A lysine on one helix of the target, a four helix bundle protein from the Bacteroidota/Chlorobiota group, offered a binder several ways to take hold: a positive charge, a long hydrocarbon stem and an accessible backbone. The 65-residue starting minibinder met it with a salt bridge, packing and hydrogen bonds. All structures and binding effects described here were computed, not observed in experiments.

Target sequence: MATFNTFEEITAWQKARVLCSKIQTLTTTTDLAKDYKLKDQINGSSGSIMDNIAEGFGRGGNNEFIQFLTVSLGSASECQSQLYRILDRKYINKIQFDELYFLCNEIRKIIFGLINYIQASSQKGLKFKNRNNNKNNNNSSGSNNNPLTIN

Starting binder sequence: SNLHIEGLTFQEAVDEIARMADEGLGIDESELGELYNFYVEHSDEWTDAQDERFLALVKELVDLG

That lysine was the target's K109. The binder's second and third helices lay along the target stretch from E106 to K124, with binder residues Y39, W46 and D51 gathered around the lysine. Each variant was built on the running best, initially the starting design, and compared with it.

## Variant 1: N37M

N37M, in binder helix 2, was predicted to be severely damaging. The asparagine had only grazed target M1, yet with methionine the binder could not be placed reliably. So faint a contact did not explain the drop.

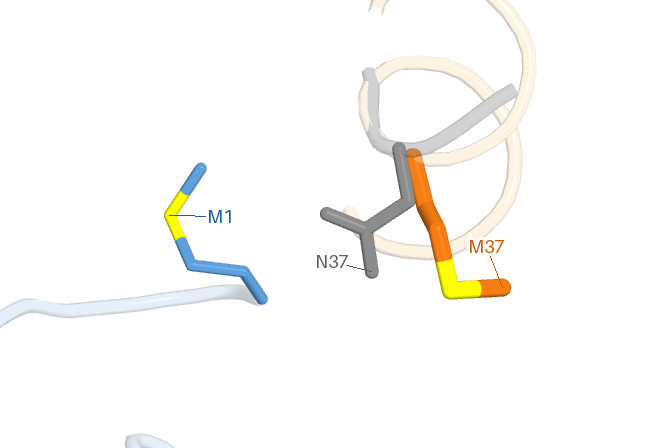
N37M laid onto the earlier pose near target M1, with the old side chain gray, the new one orange and target residues blue. The close-ups each come from a single predicted structure, whose polar contacts are dashed; the description keeps to bonds found in a majority of the models.

## Variant 2: D51E

D51E, in helix 3, scored far below the running best. Aspartate had packed against target K109 and formed a salt bridge with it. Glutamate kept the charge but left the binding geometry uncertain, suggesting that its extra carbon fitted poorly.

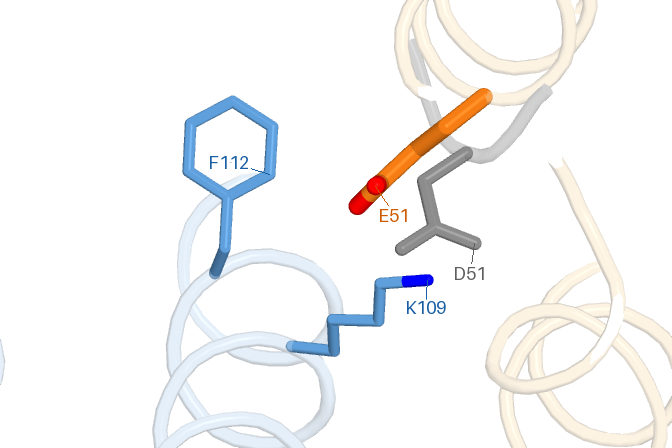
D51E beside target K109 and F112.

## Variant 3: V62E

With V62E, the modelled interface deteriorated sharply. This valine, late in helix 3, had rested against target A120 and K124. Glutamate gave no dependable pose, perhaps because partly burying a charge cost more than the nearby lysine could repay.

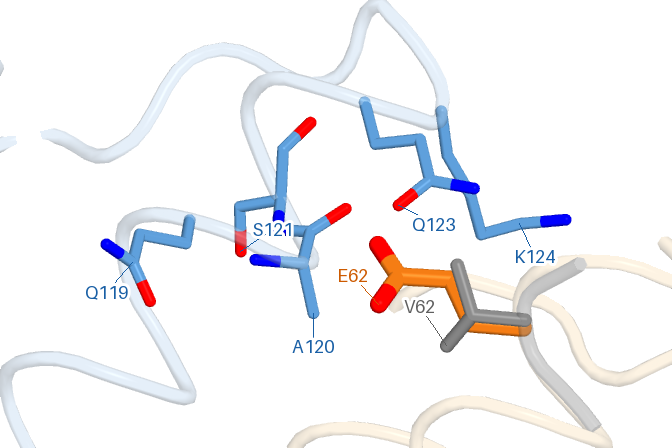
V62E laid onto the earlier pose, near target A120, Q123 and K124.

## Variant 4: L32D

L32D scored below the running best. From helix 2, leucine had covered target Y117, A120 and S121, whereas aspartate produced no convincing complex. A short, charged side chain was probably a poor partner for the tyrosine ring and alanine methyl group.

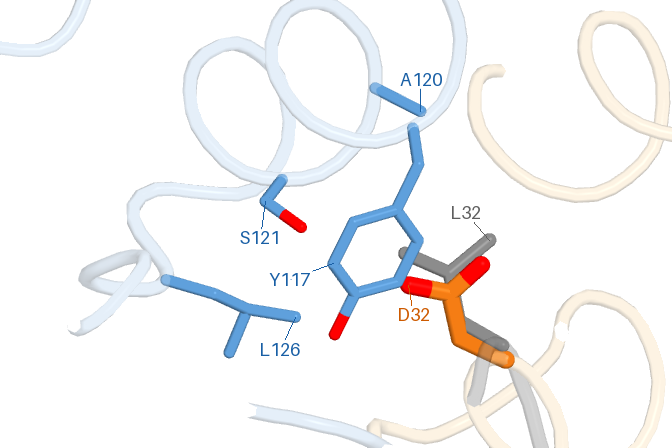
L32D laid onto the earlier pose, near target Y117, A120 and S121.

## Variant 5: D44N

D44N was predicted to be advantageous and became the running best. The helix 2 aspartate had pressed a negative charge against target E106, itself negative. Asparagine preserved the packing and presumably relieved the repulsion. Elsewhere, the backbone of binder S43 gained a hydrogen bond to target K109, while binder L55 lost touch with target G113.

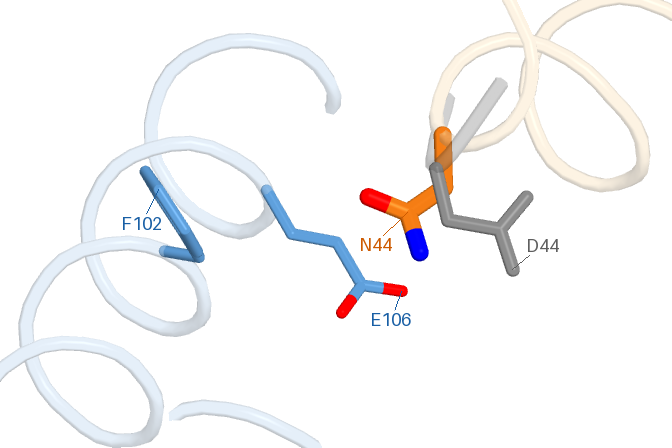
D44N with target F102 and E106.

## Variant 6: V62I

V62I scored far below the running best. Valine had been nestled against target A120, Q123 and K124, but isoleucine left the binder without a trustworthy placement. Since both are hydrophobic and branched, the likely problem was room for an additional carbon.

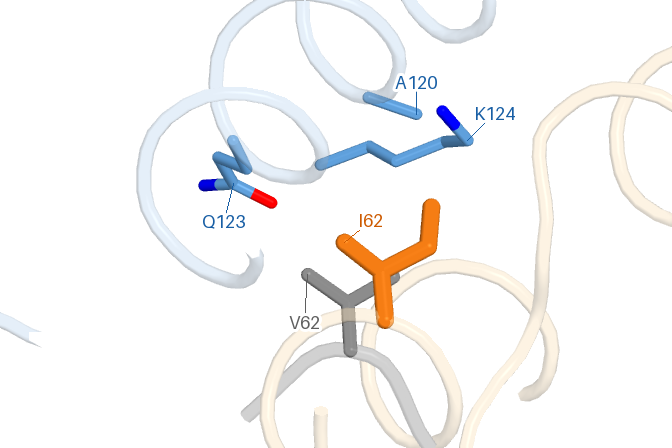
V62I among target A120, Q123 and K124.

## Variant 7: V40A

The modelled interface deteriorated greatly with V40A. Valine had reached from helix 2 to target T11 and I110, and no reliable arrangement emerged without it. Alanine was probably too small to fill that space.

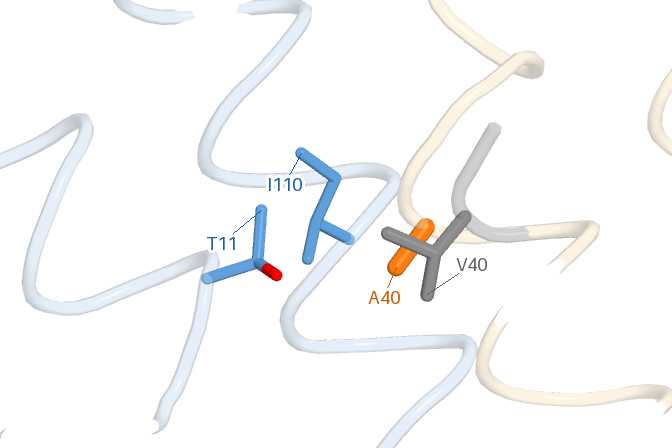
V40A facing target T11 and I110.

## Variant 8: L32F

L32F was predicted to be highly damaging. Leucine's fit against target Y117, A120 and S121 gave way to an uncertain pose. Together with L32D, this suggested that the patch needed leucine's shape as well as its hydrophobicity.

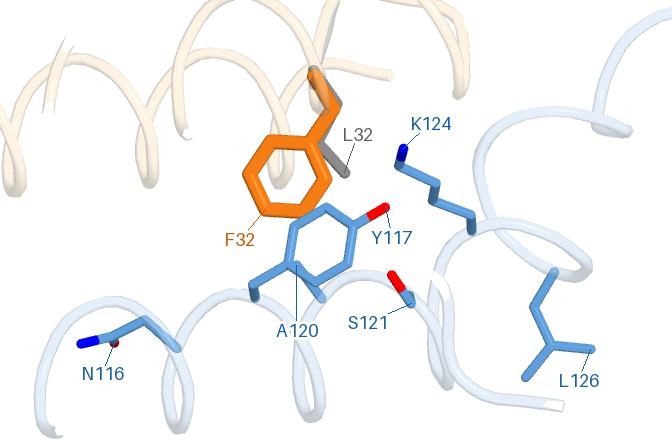
L32F with target residues including Y117, A120 and S121.

## Variant 9: V40M

V40M scored below the running best. Where valine had sat against target T11 and I110, the longer, more flexible methionine yielded no well-defined complex. With both a smaller and a larger replacement faring worse, the position appeared to select for size.

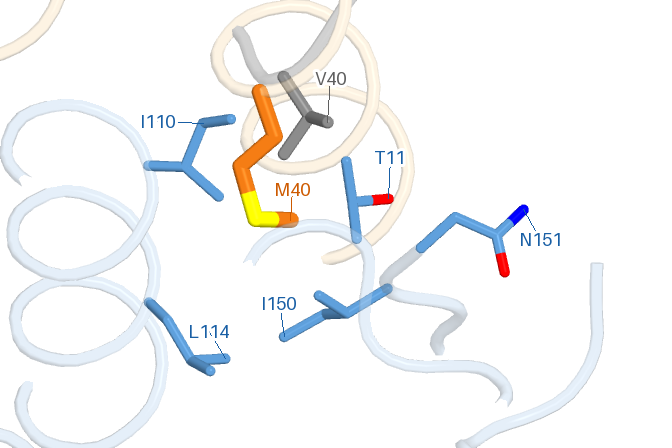
V40M near target T11, I110 and L114.

## Variant 10: N37D

N37D was predicted to be tolerated, scoring about level with the running best, and was not kept. Asparagine had no consistent partner in that design, while aspartate touched target M1 and hydrogen-bonded to its backbone. That gain may have been offset as binder D51 lost its salt bridge to target K109 and binder V62 lost contact with target Q123.

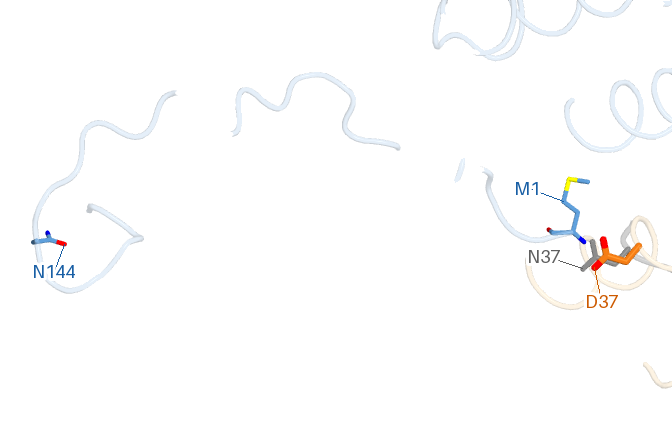
N37D with target M1 and N144.

## Variant 11: V62E

V62E, this time in the design carrying D44N, again scored far below the running best. Valine had contacted target A120, Q123 and K124, and with glutamate the binder's position was once more in doubt. Removing a charge elsewhere had evidently not made one acceptable here.

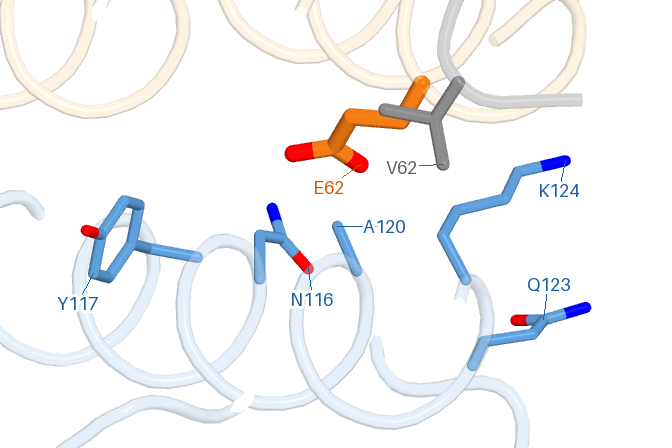
V62E with target residues including A120, Q123 and K124.

## Variant 12: D51L

The modelled interface improved with D51L, which was carried forward alongside D44N. Leucine gave up the salt bridge to target K109 but still lay against that lysine, and it also reached target F112. The backbone hydrogen bond from binder S43 disappeared.

Leucine branches at the same carbon as aspartate and has a similar reach, unlike the longer glutamate. It plausibly fitted the same space while offering a nonpolar surface to the lysine's stem and the phenylalanine ring.

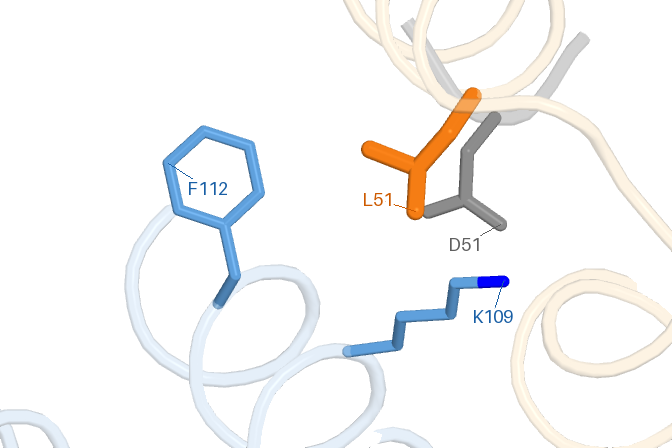
D51L beside target K109 and F112.

## Variant 13: N37V

N37V was predicted to be strongly damaging. Asparagine had only brushed target M1 and I150, and valine made no lasting contact, so the contacts offered little explanation. Because methionine had also fared badly while aspartate was tolerated, the position may have needed a polar side chain.

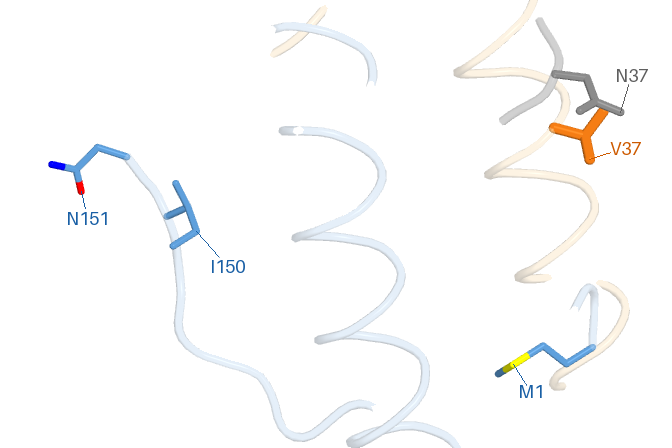
N37V near target M1, I150 and N151.

## Variant 14: L55W

L55W scored far above the running best and was kept. Leucine, in helix 3, had touched target F112 and N116; tryptophan held both and extended to G113 and Y117. Glycine has no side chain, so target G113 probably left a shallow hollow between its bulky neighbours that suited the broad indole ring.

Binder K59 also gained packing and a hydrogen bond with target N116, and the backbone of binder N44 bonded to target K109. Binder V62 lost its contact with target A120.

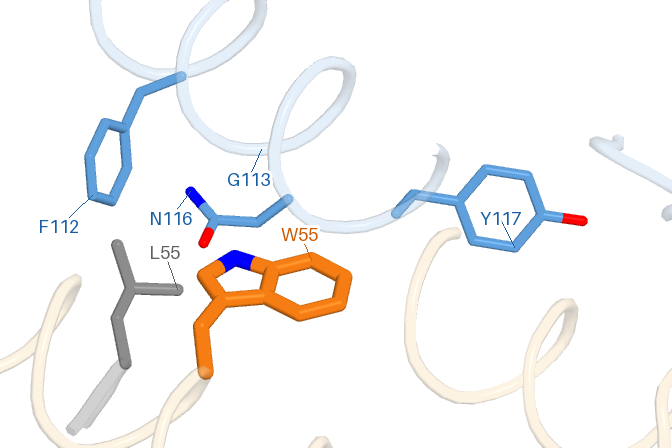
L55W with target F112, G113, N116 and Y117.

## Variant 15: L51F

With L51F, the modelled interface deteriorated. Leucine had spanned target K109 and F112, but phenylalanine retained only F112. Binder N44 and W46 lost their backbone hydrogen bonds to target K109, and N44 also parted from target E106. Binder W46 did gain packing against the lysine, and binder N37 a hydrogen bond to the backbone of target M1. On balance, the larger ring seemed to disturb the arrangement around the lysine.

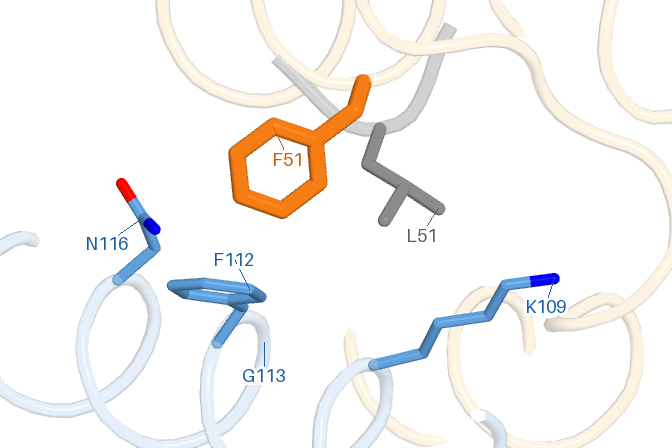
L51F with target K109, F112, G113 and N116.

## Variant 16: Y39F

Y39F, in helix 2, was predicted to be tolerated, and the running best stayed as it was. Phenylalanine lost tyrosine's hydrogen bond to the backbone of target K109 but still lay against target K109 and G113. The ring apparently mattered more than the hydroxyl.

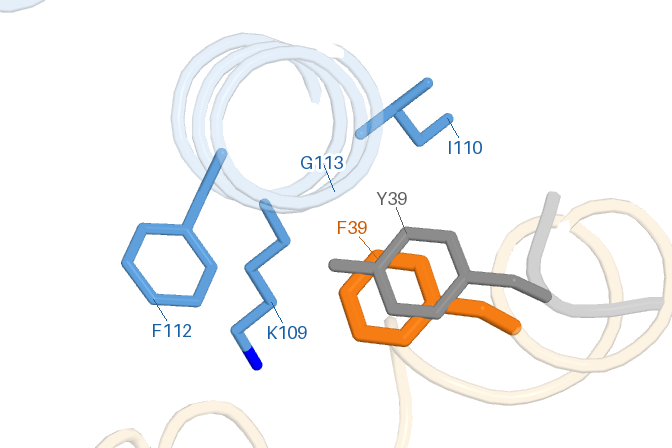
Y39F near target K109, I110, F112 and G113.

## Variant 17: E29N

E29N scored about the same as the running best and was not adopted. The helix 2 glutamate had leaned on N146 in a target loop, whereas asparagine only skimmed target K124. The backbone of binder V62 gained a hydrogen bond to target K127. The charge at binder position 29 seemed to contribute little.

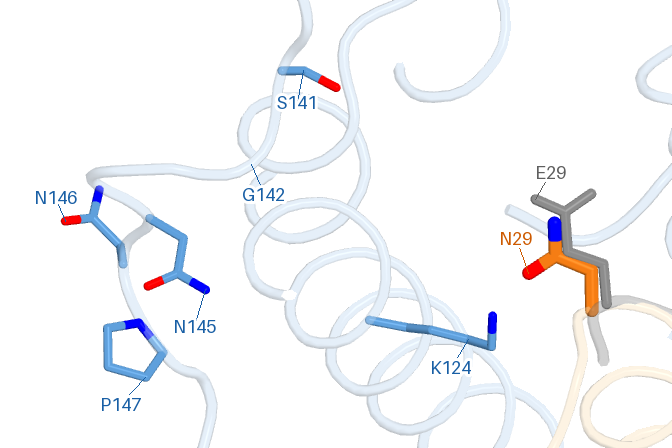
E29N with target residues including K124, N145 and N146.

## What the predictions favored

The best design overall carried D44N+D51L+L55W. It scored far above the start, and its interface was predicted with confidence.

Final binder sequence: SNLHIEGLTFQEAVDEIARMADEGLGIDESELGELYNFYVEHSNEWTDAQLERFWALVKELVDLG

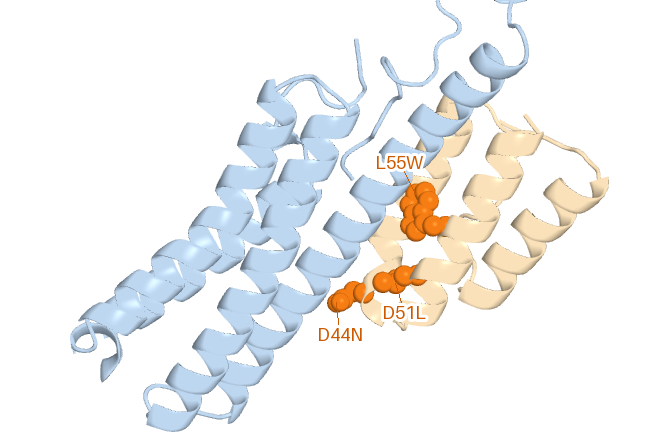
The final complex, with the target pale blue, the binder pale orange and the side chains of D44N+D51L+L55W as orange spheres.

The predictions favored closely fitted hydrophobic side chains along the target helix. Tryptophan at binder position 55 covered the surface around target G113, and leucine at 51 bridged target K109 and F112, outscoring both a salt-bridging aspartate and a bulkier phenylalanine. Either tyrosine or phenylalanine served at binder position 39. Binder Y36 and the hydrogen-bonding W46, K59 and D63 also lined the modelled interface, though none was varied.

Binder L32, V40 and V62 were best left alone, since every change of size, shape or charge tried there was predicted to be damaging. Among the polar positions, the predictions favored a neutral amide over an acid at binder position 44, opposite target E106, and asparagine or aspartate over a hydrophobic side chain at binder position 37.